# An antibody meets a META domain

The target was a META domain-containing protein from Leucobacter allii: MGNVQEDIVGTWRSEEPGAPELTFAEDGAVSGTDGCNRIVSRYTVAEDRAVIEAFATTKMACQGVDTWLGAASEAVPDGTELQILNSGGDAIGVLERVE

The starting binder was this antibody Fv: VH: EVQLVQSGAEVKKPGASVKVSCKASGYTFTDHKISWVRQAPGQRLEWMGYINPRLNFIKYNEKFTGRVTITRDTSASTAYMELSSLRSEDTAVYYCAREFYKRGLVGVNFFDYWGQGTLVTVSS VL: DIQMTQSPSSLSASVGDRVTITCRASQDIYNYLNWYQQKPGKAPKLLLYYASNLESGVPSRFSGSGSGTDYTLTISSLQPEDFATYFCQQSKRLPRTFGGGTKVEIK

Co-folded model of the target and the binder:
Amino acid sequence: MGNVQEDIVGTWRSEEPGAPELTFAEDGAVSGTDGCNRIVSRYTVAEDRAVIEAFATTKMACQGVDTWLGAASEAVPDGTELQILNSGGDAIGVLERVE
Amino acid sequence: EVQLVQSGAEVKKPGASVKVSCKASGYTFTDHKISWVRQAPGQRLEWMGYINPRLNFIKYNEKFTGRVTITRDTSASTAYMELSSLRSEDTAVYYCAREFYKRGLVGVNFFDYWGQGTLVTVSS
Amino acid sequence: DIQMTQSPSSLSASVGDRVTITCRASQDIYNYLNWYQQKPGKAPKLLLYYASNLESGVPSRFSGSGSGTDYTLTISSLQPEDFATYFCQQSKRLPRTFGGGTKVEIK
Repeated sequence: MGNVQEDIVGTWRSEEPGAPELTFAEDGAVSGTDGCNRIVSRYTVAEDRAVIEAFATTKMACQGVDTWLGAASEAVPDGTELQILNSGGDAIGVLERVE
Repeated sequence: EVQLVQSGAEVKKPGASVKVSCKASGYTFTDHKISWVRQAPGQRLEWMGYINPRLNFIKYNEKFTGRVTITRDTSASTAYMELSSLRSEDTAVYYCAREFYKRGLVGVNFFDYWGQGTLVTVSS
Repeated sequence: DIQMTQSPSSLSASVGDRVTITCRASQDIYNYLNWYQQKPGKAPKLLLYYASNLESGVPSRFSGSGSGTDYTLTISSLQPEDFATYFCQQSKRLPRTFGGGTKVEIK
């Protein structure tokens, strides 16, 4: 297990259509987009992951964009990848660190 | 001291499946990802996917989606790759490789240890 | 997917020669580029990671350079044990992708 706080801070993106993205700030803020809708929330650090507070957002659909990141509930640092889980604990996607 | 030992060569007919094992020793199996990479004769290496054995996170190369299944048995320190619906173009040497993540100001990853390879021959 | 183009595909050289192999990515990979050596019938062996860092136990005659999309592996004075195939691999994005390889042969 690494230091989740140190590992998770920064920006994580997928190159898929819509370029879904999350940015984790040191102060506990998390923001980004599911490719179509804005994400604005907060997170707390648990043992091996960040727990993202439930957030309200528009449920817009954009042509050719899978908005899966809107269901994000937890983020688990995994080397150069960030694994995203939904509220049921299912892995729903992967983001890659920007720089 | 780190070793990845793979199961032996296989000869298969088109349409069959093959399952290759990769037994790790010399390190804590759950601390590092295992990737699967193949090399067809005269062709470049092709990444097939990885597993994070601690958390059972699996990512596949979309080229193989629907045909490849990666699993692990942590009690045996062993990863597995199964490729189904085999075709003649699946004839290749299949490698497992440990993906090491080096912490630092810039975290980096690379394949630091590789298995010996498993030749899978698919012929009609 | 990030395409990796390696050149030359093969070269002939003598012991003592300086050998240069290039690798080009289809987009910026920000030095997330590794180099491997592979001898016939053997598993690949890591030489360099993050463009220029030498893996432990690898001789100092191997060096790497480059940035952006263009990267180079250099062997300053080729030794008999260096006749092998060399390939690059990007680790910036999934899927991980490899260059086509450069076979270094005895002249």

The site was an acidic surface built around the strands bearing Asp78, Glu81 and Glu96, with Asp7 on a nearby helix. We'll mark the antibody's heavy and light chains H: and L:, leave target residues unprefixed, and number each chain sequentially. Every structure and binding effect here was computed, and nothing was measured.

## The CDR3 loops and the Thr80 turn

Trial 1 applied H:Y101Q + H:R103Y to the starting antibody, our initial working design. In CDR-H3, the tyrosine had rested on Gly79 and Thr80, while the arginine touched Gly2 and formed a salt bridge with Asp7. The pair was predicted to weaken binding greatly. No reliable bound structure emerged, and either the lost ring or the lost charge could have been responsible.

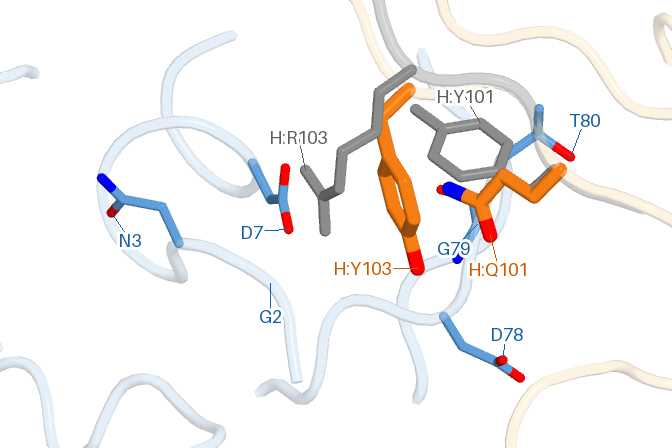
H:Y101Q + H:R103Y overlaid on the earlier pose near Gly2, Asp7, Gly79 and Thr80, with old side chains gray, new ones orange and target residues blue. The close-ups each come from a single predicted structure, whose polar contacts are dashed; the text follows the consensus of the predictions, so the two can differ.

Trial 2, L:R96G, removed the CDR-L3 arginine that paired with Glu81. Predicted binding weakened sharply, and the antibody could not be placed with confidence. That carboxylate probably needed its positive partner, though glycine may also have loosened the loop.

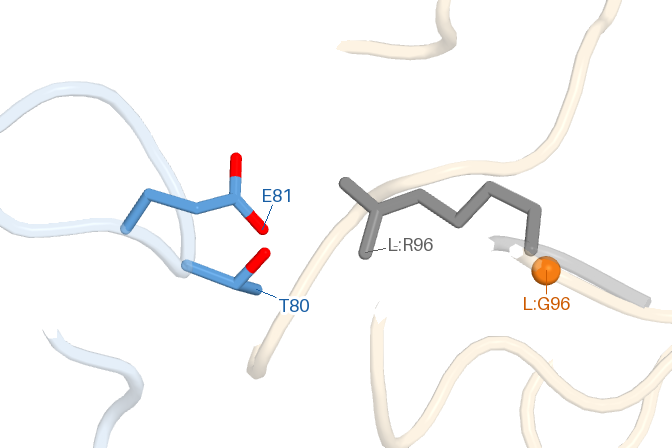
L:R96G overlaid on the earlier pose, beside Thr80 and Glu81.

In trial 3, H:N109L replaced a CDR-H3 asparagine that lay against Thr80 and hydrogen-bonded to it. This was predicted to strengthen binding, and it entered the working design. Leucine kept the packing without the hydrogen bond, and L:Lys92 lost its bond to the Arg97 backbone. The contacts did not explain the gain.

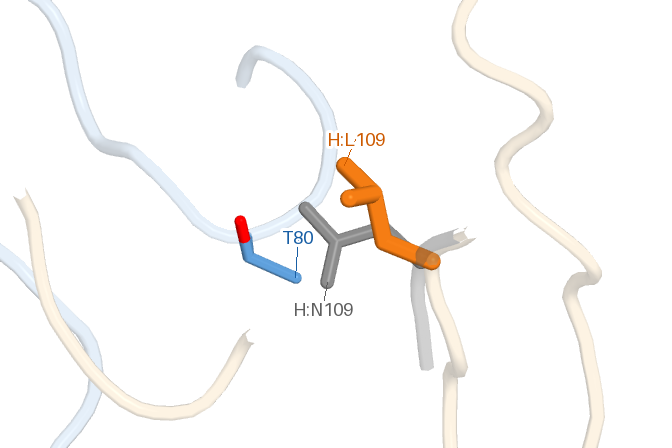
H:N109L beside Thr80.

## CDR-H2 and the tip of CDR-H3

Trial 4 brought H:F57S to CDR-H2, where phenylalanine had covered Val76, Gln83 and Leu85. The prediction was much weaker binding, with no dependable pose. Small, polar serine presumably could not replace the ring's broad nonpolar surface.

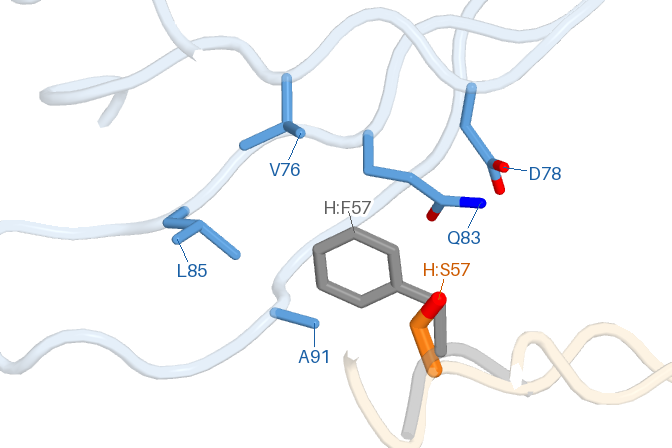
H:F57S overlaid on the earlier pose, near Val76, Gln83 and Leu85.

Trial 5, H:V106R, changed a CDR-H3 valine that had no consistent target contact. It was predicted to strengthen binding and was carried forward. The arginine lay along Arg97 despite their like charges, hydrogen-bonded to the Glu99 backbone, and used its own backbone to bond with Asp7 and Arg97. The antibody also shifted, bringing H:Leu55 onto Gln83, Leu85 and Ala91 while giving up hydrogen bonds to Asp78 and Gln83. The benefit may have come from this whole rearrangement.

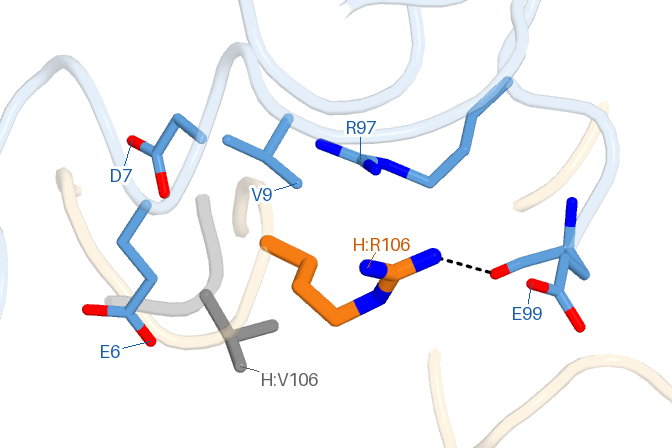
H:V106R near Asp7, Arg97 and Glu99, with the old binder overlaid on the new pose.

## The light chain and the target's C-terminal stretch

Trial 6 combined L:R93N + L:R96N. The first arginine had bonded to the Val98 backbone, and the second had paired with Glu81. Together the edits were predicted to weaken binding severely. Neither asparagine held a lasting contact, and the pose moved. As in trial 2, losing reach and positive charge beside Glu81 was a plausible cause, though here it was not isolated.

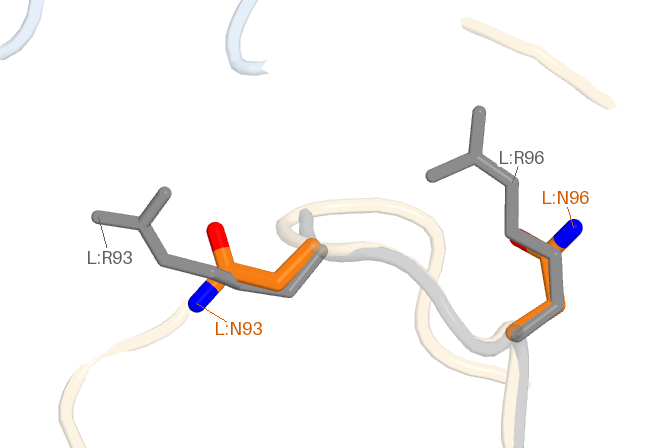
L:R93N + L:R96N, with the old binder overlaid on the new pose and no target residue close enough to draw.

In trial 7, L:Y30K + L:L94Y replaced a CDR-L1 tyrosine resting on Glu99 and a CDR-L3 leucine that touched Glu81 and bonded through its backbone to Glu96. Modelled binding became far weaker. The lysine found no stable partner, even on this acidic surface. The new tyrosine still touched Glu81 but lacked the Glu96 bond, and H:Phe57 lost packing. Either removing one ring or accommodating the other might have disturbed the fit.

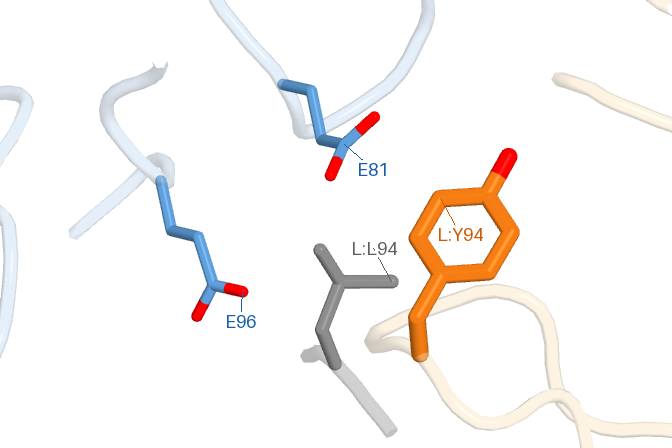
L:L94Y beside Glu81 and Glu96.

## CDR-H3 and the Asp7 helix

Trial 8, H:G107I, put a branched side chain on a glycine whose backbone bonded to Asp7. This was predicted to weaken binding substantially, and the bound arrangement became uncertain. The loop probably needed glycine's small size or conformational freedom to approach the helix.

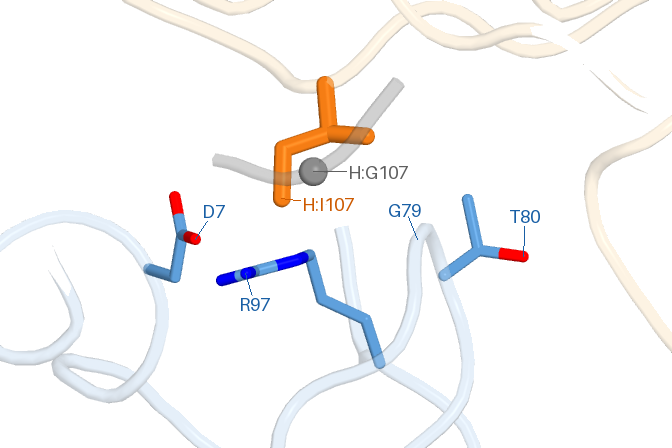
H:G107I among Asp7, Gly79, Thr80 and Arg97.

Trial 9 paired H:R103N + H:L105I. The arginine had by then been lying against Val4 and Asp48, and the leucine's backbone had bonded to Glu6. A large weakening of binding was predicted. Asparagine touched Met1 instead, isoleucine made no persistent contact, and H:Tyr101 and H:Gly104 lost contacts with Asp7. Isoleucine's branching near the backbone might have distorted the loop, but the edits were not tested separately.

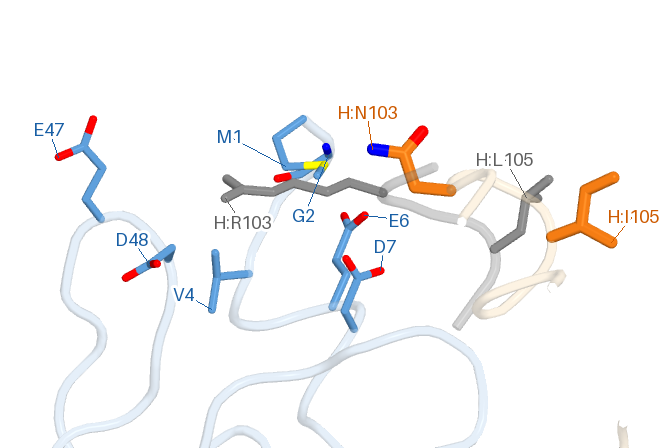
H:R103N + H:L105I near Met1, Val4, Glu6, Asp7 and Asp48.

## The Thr80 turn and its neighboring strands

Trial 10, H:L109N + L:S91N, restored the heavy-chain asparagine and changed a CDR-L3 serine. The leucine had been touching Gly79, while the serine's backbone bonded to Thr80. The combination was predicted to strengthen binding and became the working design. H:Asn109 now hydrogen-bonded to the Asp78 side chain and the backbones of Asp78 and Thr80, and L:Asn91 kept the existing backbone bond.

Why would undoing trial 3 fit with a gain? The pose had since shifted, perhaps giving an amide better access to the turn's polar groups. Still, neither edit could take the credit alone.

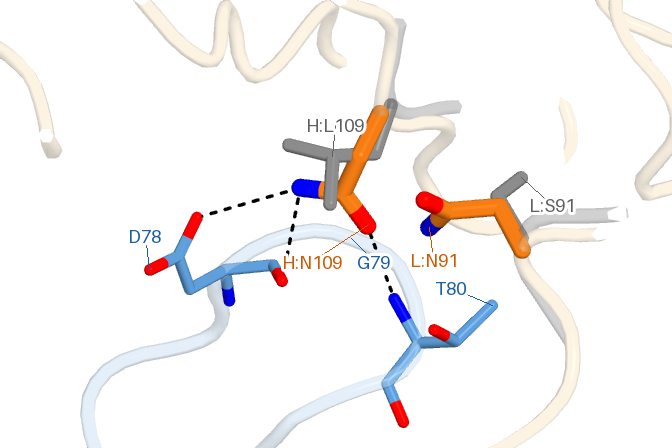
H:L109N + L:S91N beside Asp78, Gly79 and Thr80.

In trial 11, H:F57I replaced the ring that now spanned Gln83, Ala91, Gly93 and Val94. Binding was predicted to weaken. Isoleucine retained Gln83 and Ala91 but missed Gly93 and Val94. Taken with the earlier serine, this suggested that the position needed breadth as well as hydrophobicity.

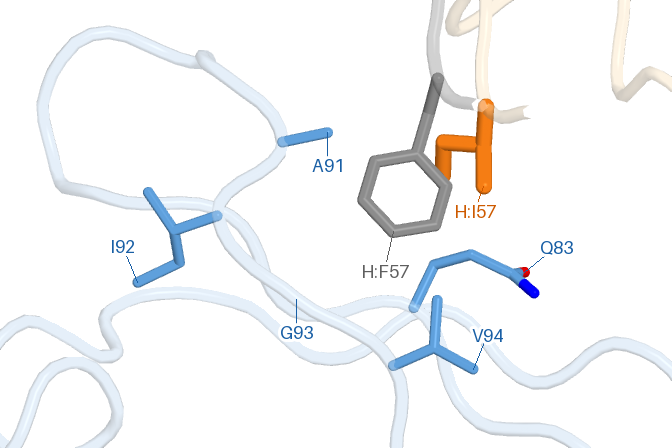
H:F57I near Gln83, Ala91, Gly93 and Val94.

## The CDR3 loops around Asp7 and Glu81

Trial 12, H:R103S, shortened the arginine lying on Gly2 and Val4. Predicted binding was essentially unchanged, and the working design kept arginine. Serine only grazed Met1, Asn3 and Asp7, so the long, charged side chain seemed dispensable in this pose.

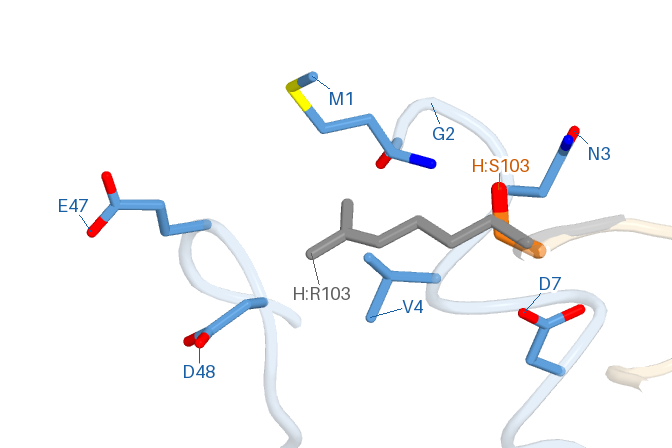
H:R103S near Met1, Gly2, Asn3, Val4 and Asp7.

Trial 13 introduced H:G104D + H:N109D. The glycine's backbone had bonded to Asp7, and the asparagine to Asp78 and Thr80. These edits were predicted to weaken binding greatly. H:Asp104 had no regular partner, while H:Asp109 lost the amide's hydrogen bonds and sat near Glu81. Repulsion between acids was a likely contributor, as was the loss of a flexible glycine.

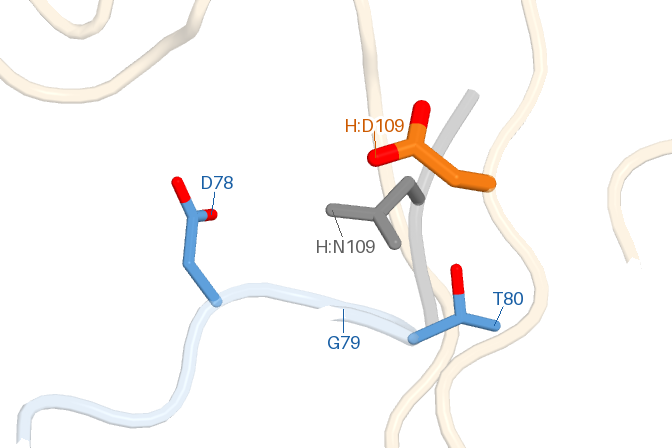
H:N109D beside Asp78, Gly79 and Thr80.

Trial 14, L:L94S, changed the leucine that lay against Glu81 and Glu96 and made a backbone bond to the latter. Computed binding stayed about level, so the edit was not kept. Serine preserved that bond and hydrogen-bonded to both glutamates, while H:Lys59 gained salt bridges to them. New polar contacts apparently offset the lost packing.

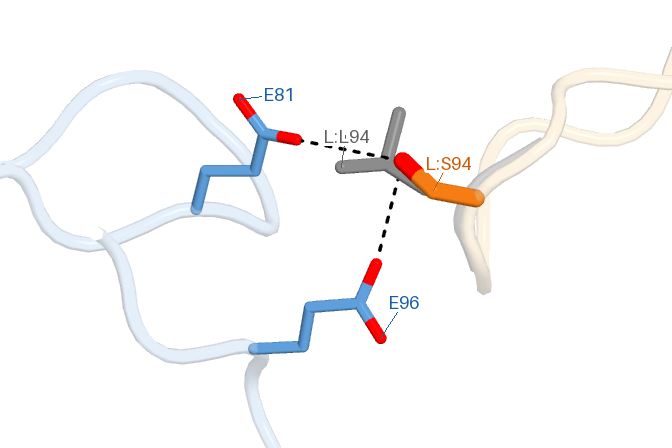
L:L94S beside Glu81 and Glu96.

Trial 15 combined H:Y101L + H:G104V. The tyrosine had covered Pro77, Asp78 and Gly79, and both it and the glycine's backbone had bonded to Asp7. The result was a steep predicted weakening. Leucine reached only Asp78, valine held no steady contact, and H:Gly107 also let go of Asp7. Together the edits seemed to dismantle the hydrogen bonding around that aspartate.

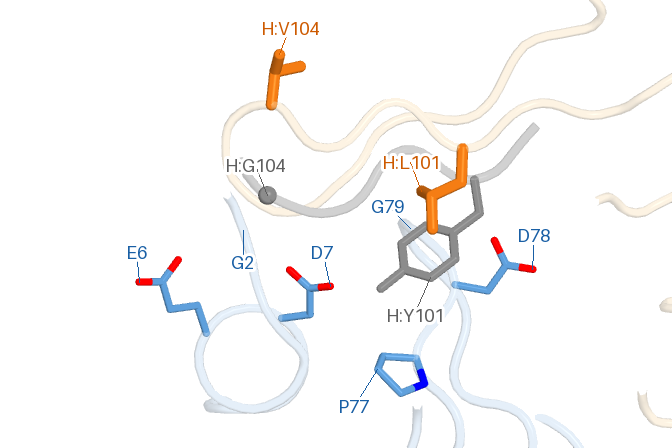
H:Y101L + H:G104V near Asp7, Pro77, Asp78 and Gly79.

Trial 16, H:Y101W, changed only that tyrosine, with its bond to Asp7 and its packing from Pro77 to Gly79. It was predicted to weaken binding by a wide margin. Tryptophan touched the same residues but lacked the hydrogen bond, and H:Leu55 came off Leu85 and Ala91. New salt bridges from H:Arg103 to Asp7 and L:Arg93 to Glu15 did not compensate. The position probably needed tyrosine's hydroxyl, its size, or both.

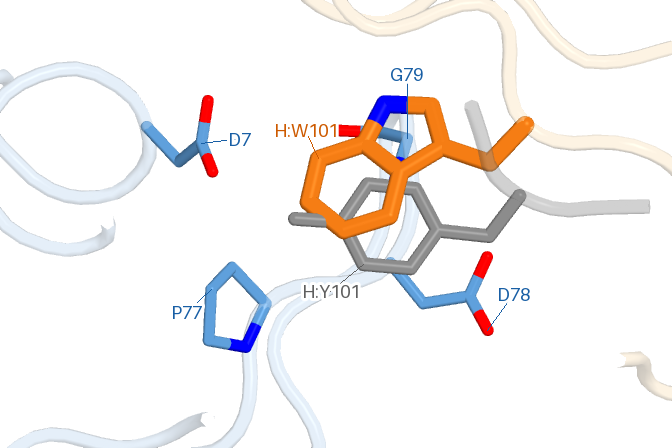
H:Y101W beside Asp7, Pro77, Asp78 and Gly79.

## The interface as a whole

The best design came from trial 10 and was predicted to bind far more strongly than the start. With H:Asn109 restored, its net edits were H:V106R + L:S91N.

Its sequence was: VH: EVQLVQSGAEVKKPGASVKVSCKASGYTFTDHKISWVRQAPGQRLEWMGYINPRLNFIKYNEKFTGRVTITRDTSASTAYMELSSLRSEDTAVYYCAREFYKRGLRGVNFFDYWGQGTLVTVSS VL: DIQMTQSPSSLSASVGDRVTITCRASQDIYNYLNWYQQKPGKAPKLLLYYASNLESGVPSRFSGSGSGTDYTLTISSLQPEDFATYFCQQNKRLPRTFGGGTKVEIK

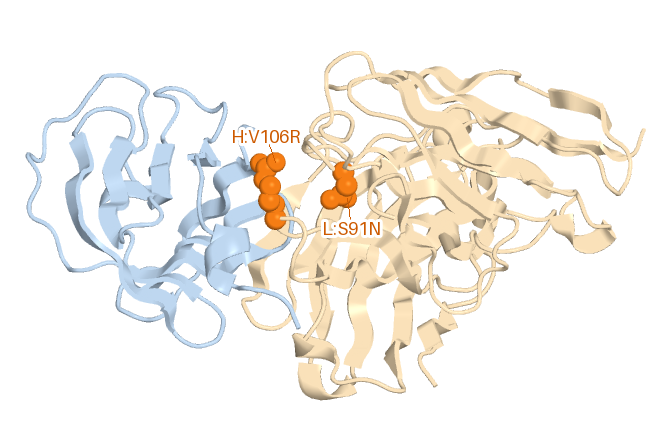
The final complex, with the target pale blue, the binder pale orange and the side chains changed by H:V106R + L:S91N as orange spheres.

So what did this target want? The predictions favored a CDR-H3 that gathered around Asp7, using the side chain of H:Tyr101 and the backbones of H:Gly104 and H:Gly107. They favored H:Arg106 along Arg97, a broad aromatic ring at H:Phe57, and a positive partner for Glu81 at L:Arg96. In the final pose, H:Asn109 and L:Asn91, favored as a pair, hydrogen-bonded to the Thr80 turn. H:Arg103 and L:Leu94 were more forgiving, each accepting serine.

The predictions argued against shrinking H:Phe57, replacing H:Tyr101 even with another aromatic, enlarging the loop glycines, or stripping away L:Arg96. On the evidence of a combined edit, they also discouraged adding acids to CDR-H3, where it faced an already acidic surface.